The starting design is a nanobody that sits against a helix and the adjoining loop and strand of a thioredoxin family protein from Alphaproteobacteria.

Target: MNLATFFLSSTRLAALCAAVFITCWPALSRAADIELVMFERPFCEWCEAWNEEVGDAYAITQEGKFAPLRRVQLNDAHPADLKDIRWPRFTPTFVMMVDGEEVGRIRGYPGEEFFWGLLGELIEKARAEQ

Starting nanobody: QGQLVESGGGLVQPGGSLRLSCADAGDISAYFVMAWYRQAPGKERELVARITSRGSTHYADFVKGRFTISRDNAKSTLYLQMNSLKPEDTAMYYCARPDPDEASIVYWGQGTRVTVSA

Predicted starting complex, target first:
Amino acid sequence: MNLATFFLSSTRLAALCAAVFITCWPALSRAADIELVMFERPFCEWCEAWNEEVGDAYAITQEGKFAPLRRVQLNDAHPADLKDIRWPRFTPTFVMMVDGEEVGRIRGYPGEEFFWGLLGELIEKARAEQ
Amino acid sequence: QGQLVESGGGLVQPGGSLRLSCADAGDISAYFVMAWYRQAPGKERELVARITSRGSTHYADFVKGRFTISRDNAKSTLYLQMNSLKPEDTAMYYCARPDPDEASIVYWGQGTRVTVSA
């Protein structure tokens, strides 16, 4: 094999190694932005029940650490980061958001025992979207 | 609404077993969570067990591994297998589920009586 053939082969191998280095470069990764968005309004009996039964302890639970609570007043101006979701018409409504995308919701509050089951399903969906 | 029908209750001796069933006319595969509750005379209704559509389970502390909740989507039926029954398990047993579209609406069965006595 002549020197030109070796240089072309070495250049192609160097390009493949550079392509492998580029493809092996760690992707920029960041923690997923996960929120449980609670839509609420004044004088909402089921919102008050949730606050008393779940809300007071939510932040210290494993669920609450995974999906921190964000409260949104149903009748306020729509936050820019929530403009693309189907706006709720019923309170309480809980929307699981992952990186600005809705993965599911709970429309209403069925009491604390059922709520934890429903939230567990949403958390499983959120983990699958990561 | 009375779409849920419990059965399988009865009189049993301590240490005995019963299998409760809850039939629903609807397709239970559409329900994200279903549960068994019980109410003893003079007591508040309390959770016994719940199961999600994906099969995840949760049991009240007093169950201590004695009961098993399950669902059979083909039969549209929720089950509670109760083993090692004790007199304190004597209660009315109810199945329940939230409405799949509006979770603040919870449907309850009529209940089935379980009596555990010598």

Residues are numbered sequentially along each chain, not by an antibody scheme. The binder's Val33, Ala35, Tyr37, Ala96, Pro98 and Val106 surround target Phe114. CDR2 makes polar contacts with target Glu113 and Glu121, while CDR3 follows the target from Arg107 to Pro110. All structures and binding changes here are computed, and none has been checked by measurement. Each round is compared with the best design so far, called the reference.

## Round 1: position 32

Problem: Binder Phe32, in CDR1, only grazes target Leu118 and Glu121. Would Phe32→Leu tighten or loosen the grip?

Solution: Tighten it greatly, by prediction, and this variant becomes the reference. Leu32 rests against target Leu118, and binder Asp101 gains a backbone hydrogen bond to target Arg107. The smaller side chain probably fits against the helix more easily than a rigid ring.

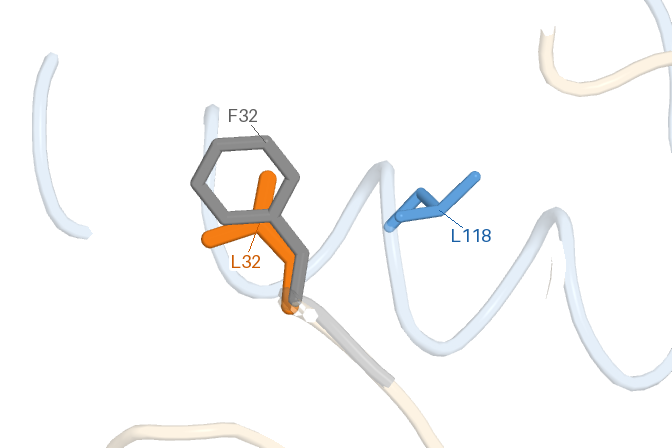
Phe32→Leu beside target Leu118, with the old side chain gray, the new one orange and the target blue. Only one of the repeated predictions is pictured each time, with dashes for its possible hydrogen bonds; the description keeps to bonds found in a majority of the models.

## Round 2: positions 50 and 106

Problem: Binder Arg50 forms a salt bridge with target Glu113 and hydrogen-bonds to its backbone, while binder Val106 touches target Pro110 and Phe114. Would Arg50→Tyr/Val106→Phe help or hurt?

Solution: Hurt badly, the prediction says, and the reference stays. No reliable bound arrangement emerges. Losing the charge or crowding the hydrophobic patch could each be responsible.

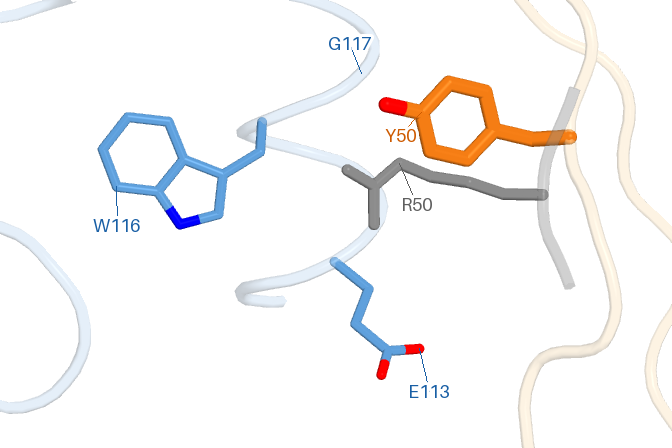
Arg50→Tyr with target Glu113, Trp116 and Gly117.

## Round 3: positions 50 and 104

Problem: Binder Arg50 pairs with target Glu113, and binder Ser104 touches target Trp46 and hydrogen-bonds to the backbone of target Tyr109. Should Arg50→His/Ser104→Leu leave binding intact or change it?

Solution: Change it, with predicted binding far worse, so neither swap is kept. The variant cannot be placed with confidence. Histidine is shorter than arginine and mostly neutral, and leucine has no hydroxyl, so both polar links may be lost.

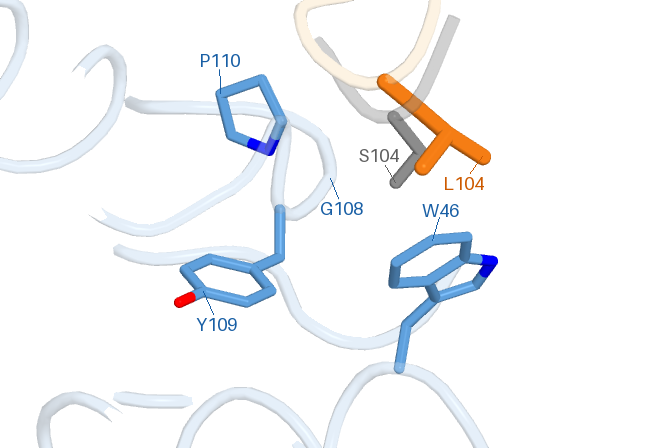
Ser104→Leu with target Trp46, Gly108, Tyr109 and Pro110.

## Round 4: positions 33 and 54

Problem: Binder Val33 lies against target Phe114 and Leu118. Binder Arg54 forms a salt bridge with target Glu121 and touches target Glu124. What does Val33→Tyr/Arg54→Trp do to affinity?

Solution: It sharply reduces predicted affinity, and the reference holds. The new contacts are uncertain. Tyrosine may be too large for the valine's space, and tryptophan brings bulk without charge to an acidic patch.

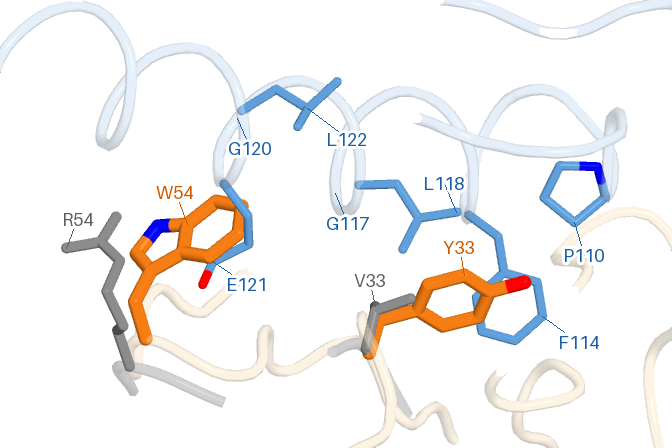
Val33→Tyr/Arg54→Trp laid onto the reference pose, near target Phe114, Leu118 and Glu121.

## Round 5: positions 35 and 54

Problem: Binder Ala35 touches target Phe114, and binder Arg54 meets target Glu121 and Glu124. Is Ala35→Val/Arg54→Tyr worse at binding than the reference?

Solution: Yes, far worse as modelled, and it is dropped. Both positions keep their neighbors, but the salt bridge goes. Binder Leu32 and Ser53 gain contacts with target Glu121, while binder Val33 loses target Phe114, binder Pro98 loses target Pro110, and binder Asp101 loses its backbone hydrogen bond to target Arg107. The added bulk may shift the whole binding face.

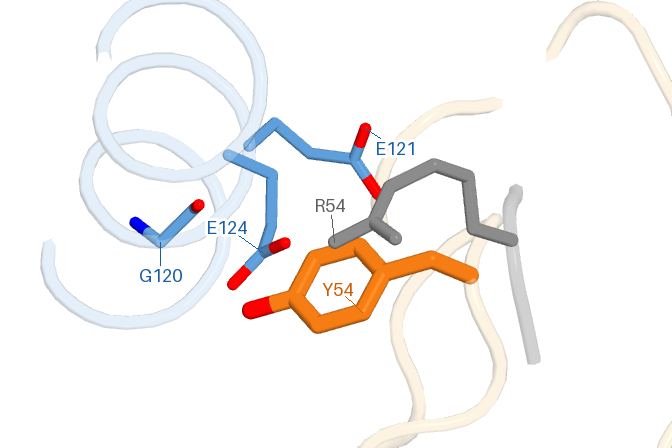
Arg54→Tyr with target Gly120, Glu121 and Glu124.

## Round 6: positions 33 and 98

Problem: Binder Val33 contacts target Phe114 and Leu118, and binder Pro98 contacts target Pro110 and Phe114. Does Val33→Phe/Pro98→Tyr improve on the reference?

Solution: No, computed binding declines steeply, and the reference stays. No dependable pose is found. Two new rings probably overfill the space around target Phe114, though their effects cannot be separated.

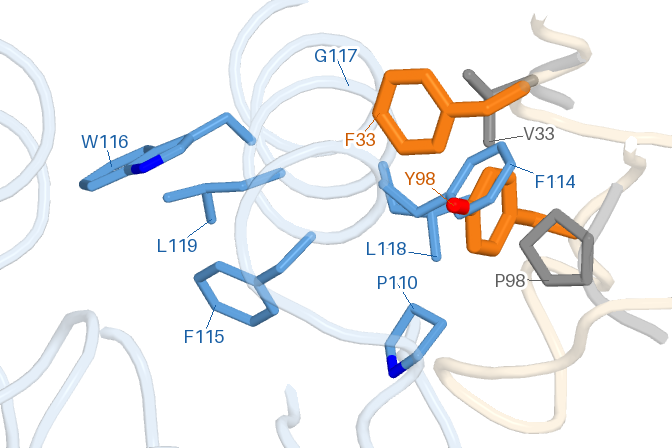
Val33→Phe/Pro98→Tyr laid onto the reference pose, near target Pro110, Phe114 and Leu118.

## Round 7: positions 54 and 103

Problem: Binder Arg54 pairs with target Glu121. Binder Ala103, in CDR3, touches target Pro110 and bonds backbone to backbone with target Arg107. Would Arg54→Tyr/Ala103→Trp tighten or loosen the grip?

Solution: Loosen it greatly, by prediction, so both swaps are discarded. The binder's placement is unresolved, leaving no contacts to explain the result. Either ring might be too bulky for its site.

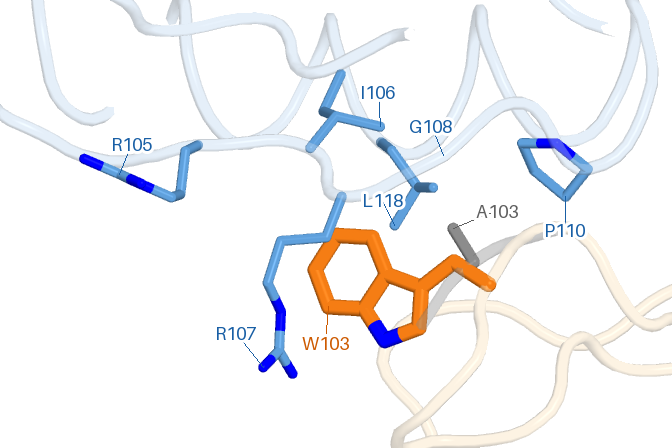
Ala103→Trp with target Ile106, Arg107, Pro110 and Leu118.

## Round 8: position 98

Problem: Binder Pro98, in CDR3, rests on target Pro110 and Phe114. Would Pro98→His help or hurt the interaction?

Solution: Hurt, in the model, so proline stays. His98 keeps target Phe114 and reaches target Leu118, but gives up target Pro110. Proline's compact nonpolar ring probably suits this patch better, and may also steady the loop.

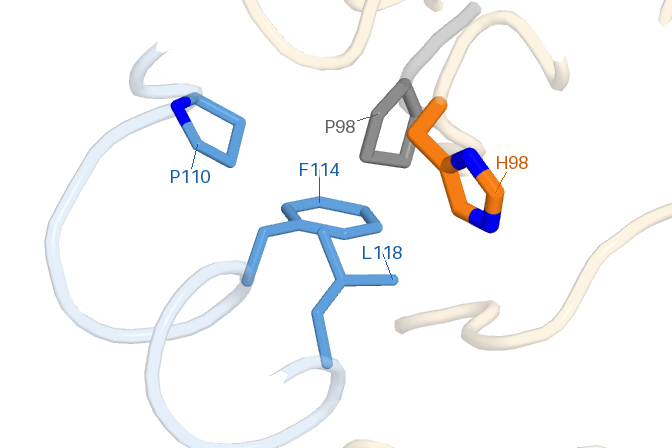
Pro98→His with target Pro110, Phe114 and Leu118.

## Round 9: position 35

Problem: The methyl group of binder Ala35 sits by target Phe114. Should Ala35→Arg leave binding intact or change it?

Solution: A large change for the worse is predicted, and alanine remains. No trustworthy complex emerges. A long, charged side chain probably finds neither room nor a partner in the hydrophobic cluster around that ring.

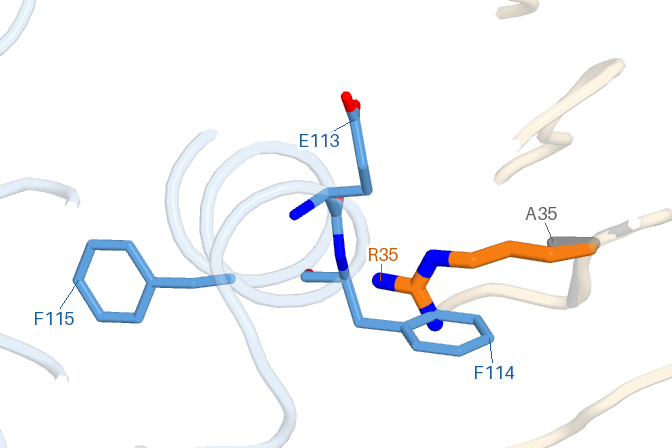
Ala35→Arg laid onto the reference pose, near target Glu113, Phe114 and Phe115.

## Round 10: position 106

Problem: Binder Val106 leans on target Pro110 and Phe114. What does Val106→Ile do to affinity?

Solution: It leaves predicted affinity about the same, so the reference keeps valine. Ile106 touches the same residues, although binder Ser104 loses its hydrogen bond to target Tyr109. The site seems to tolerate an extra carbon without benefiting from it.

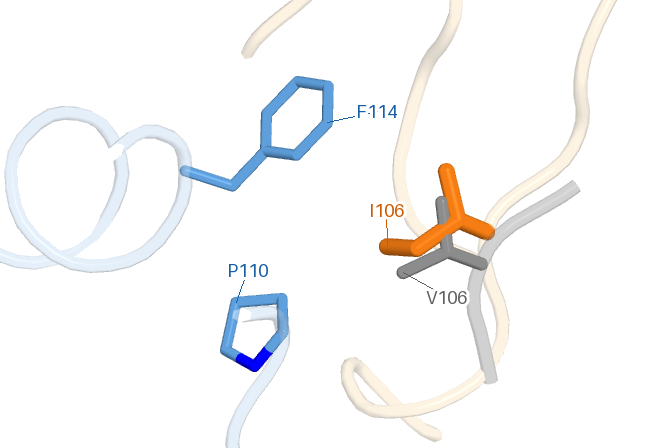
Val106→Ile with target Pro110 and Phe114.

## Round 11: positions 101 and 103

Problem: Binder Asp101 holds target Arg107 by a salt bridge and a backbone hydrogen bond. Binder Ala103 bonds to that arginine's backbone and touches target Pro110. Is Asp101→Glu/Ala103→Val worse at binding than the reference?

Solution: No, it is predicted to be better, and both swaps carry forward. Glu101 keeps the salt bridge but loses the hydrogen bond. Val103 retains alanine's contacts and adds target Gly108 and Leu118. Fuller hydrophobic packing is a plausible reason, though neither swap is tested alone.

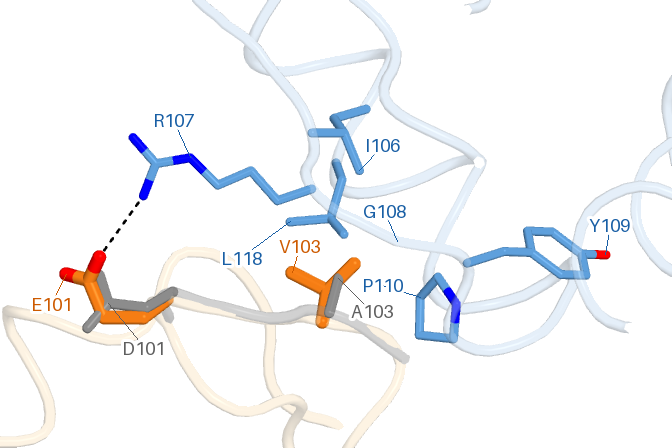
Asp101→Glu/Ala103→Val with target Arg107, Gly108, Pro110 and Leu118.

## Round 12: positions 54 and 102

Problem: Binder Arg54 has its salt bridge to target Glu121 and its contact with target Glu124. Binder Glu102 only brushes target Trp46, Phe90 and Arg107. Does Arg54→Ser/Glu102→Asp improve on the reference?

Solution: Yes, computed binding improves, making this the new reference. Ser54 hydrogen-bonds to target Glu121, and Asp102 settles against target Phe90. Shorter side chains may give up less freedom on binding, but either swap could account for the gain.

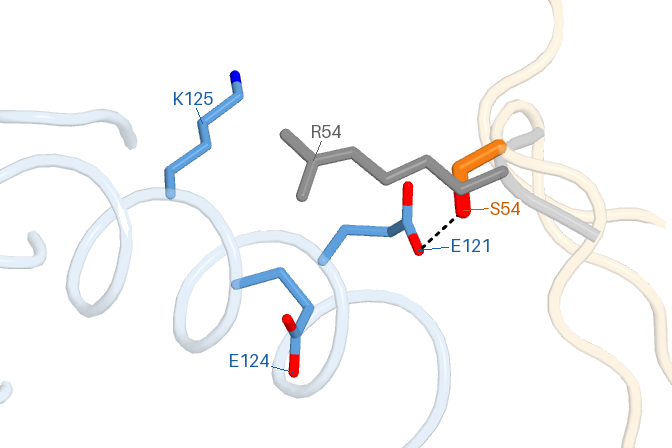
Arg54→Ser with target Glu121, Glu124 and Lys125.

## Round 13: position 103

Problem: Binder Val103 now contacts target Gly108, Tyr109, Pro110 and Leu118, and bonds to the backbone of target Arg107. Would Val103→Trp tighten or loosen the grip?

Solution: Loosen it greatly, as modelled, so valine stays. Trp103 keeps the backbone bond and target Leu118, but trades target Gly108, Tyr109 and Pro110 for target Arg105, Ile106 and Arg107. Binder Asp102 loses target Phe90, despite new contacts for binder Pro100 and Val106. The ring seems too large for the valine's niche and may displace CDR3.

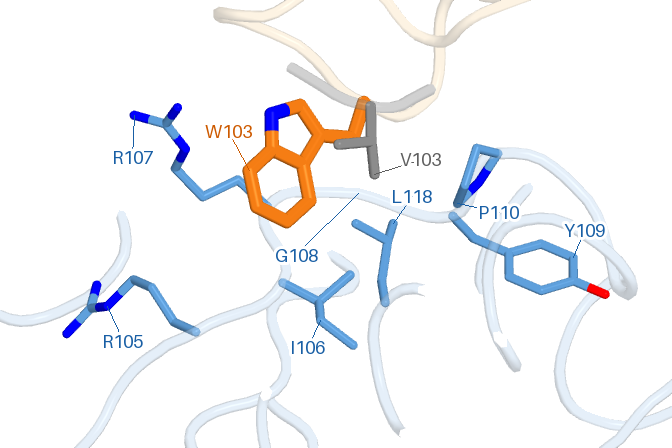
Val103→Trp with target Arg105 through Pro110, and Leu118.

## Round 14: positions 33 and 54

Problem: Binder Val33 touches target Phe114 and Leu118, and binder Ser54 hydrogen-bonds to target Glu121. Would Val33→Tyr/Ser54→Arg help or hurt?

Solution: Hurt severely, by prediction, and the reference is unchanged. No convincing bound structure appears. Earlier references accommodate Arg54, so crowding by Tyr33 is the likelier cause, although this pair does not isolate it.

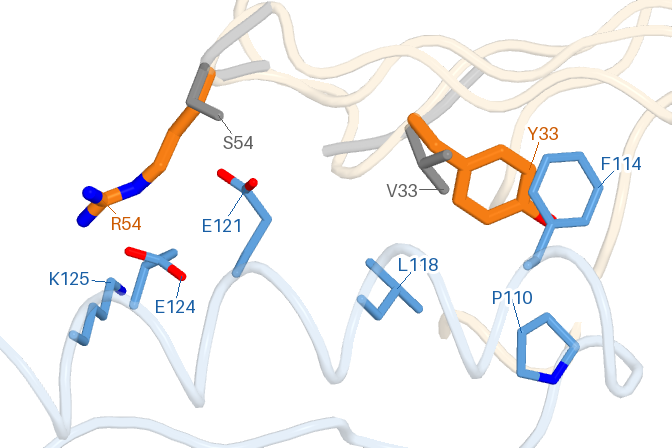
Val33→Tyr/Ser54→Arg laid onto the reference pose, near target Phe114, Leu118 and Glu121.

## Round 15: position 33

Problem: Binder Val33 meets the target helix at Phe114 and Leu118. Should Val33→Leu leave binding intact or change it?

Solution: Change it for the worse, the model indicates, so valine is retained. Leu33 keeps both contacts and adds target Gly117, which binder Thr52 no longer touches. Even a modest extension seems to come at a neighbor's expense.

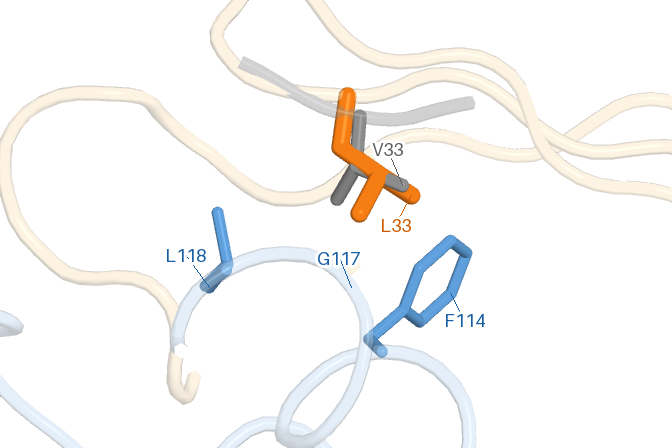
Val33→Leu with target Phe114, Gly117 and Leu118.

## Round 16: position 101

Problem: Binder Glu101 forms a salt bridge with target Arg107. What does Glu101→Gln do to affinity?

Solution: It leaves predicted affinity roughly level, and the reference stands. Neutral Gln101 loses the bridge and only skims target Phe90 and Arg107. The charge pair may add little, perhaps because water competes for it, which hints that Val103 matters more in round 11.

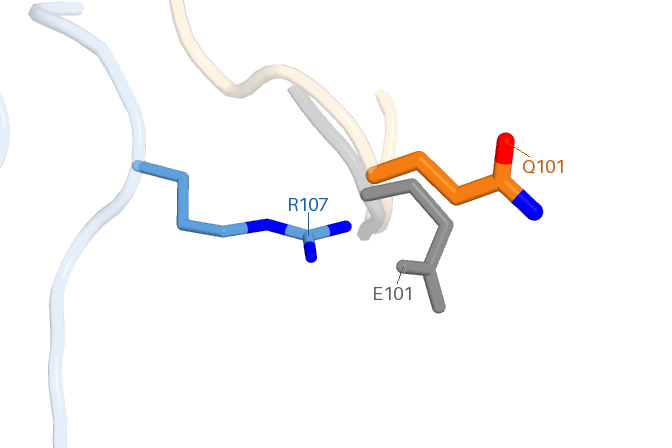
Glu101→Gln with target Arg107.

## What this target wants

The best design overall comes from round 12. It carries Phe32→Leu/Arg54→Ser/Asp101→Glu/Glu102→Asp/Ala103→Val and is predicted to bind far better than the start.

Final nanobody: QGQLVESGGGLVQPGGSLRLSCADAGDISAYLVMAWYRQAPGKERELVARITSSGSTHYADFVKGRFTISRDNAKSTLYLQMNSLKPEDTAMYYCARPDPEDVSIVYWGQGTRVTVSA

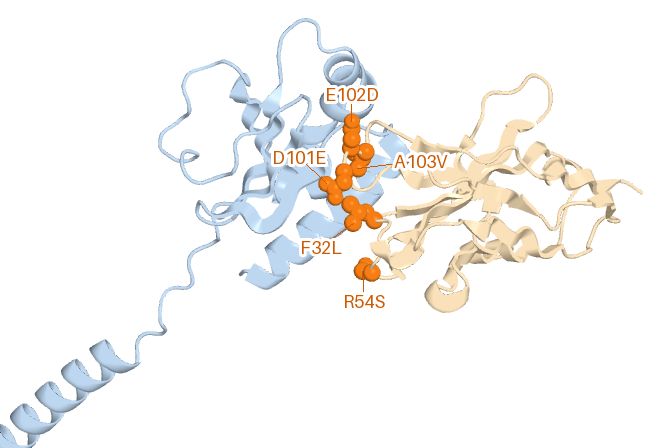
The final complex, with the target pale blue, the binder pale orange and the side chains that differ from the start as orange spheres.

The predictions favor compact nonpolar side chains against the target's Pro110, Phe114 and Leu118. On the binder, that means leucine at 32, valine at 33, alanine at 35, proline at 98, valine at 103, and valine or isoleucine at 106. Binder Tyr37 and Ala96 complete this cluster but are never varied.

Around that core, the favored designs keep binder Arg50 paired with target Glu113, and hold CDR3 to the backbone of target Arg107 and Tyr109 through binder positions 103 and 104. Short polar side chains, Ser54 and Asp102 on the binder, do well together against target Glu121 and Phe90, while the charge at binder position 101 appears optional.

Above all, the predictions argue against excess bulk. Every variant that introduces phenylalanine, tyrosine or tryptophan fares far worse, though most carry two swaps. Arginine at binder position 35, histidine at 98 and even leucine at 33 also reduce predicted binding.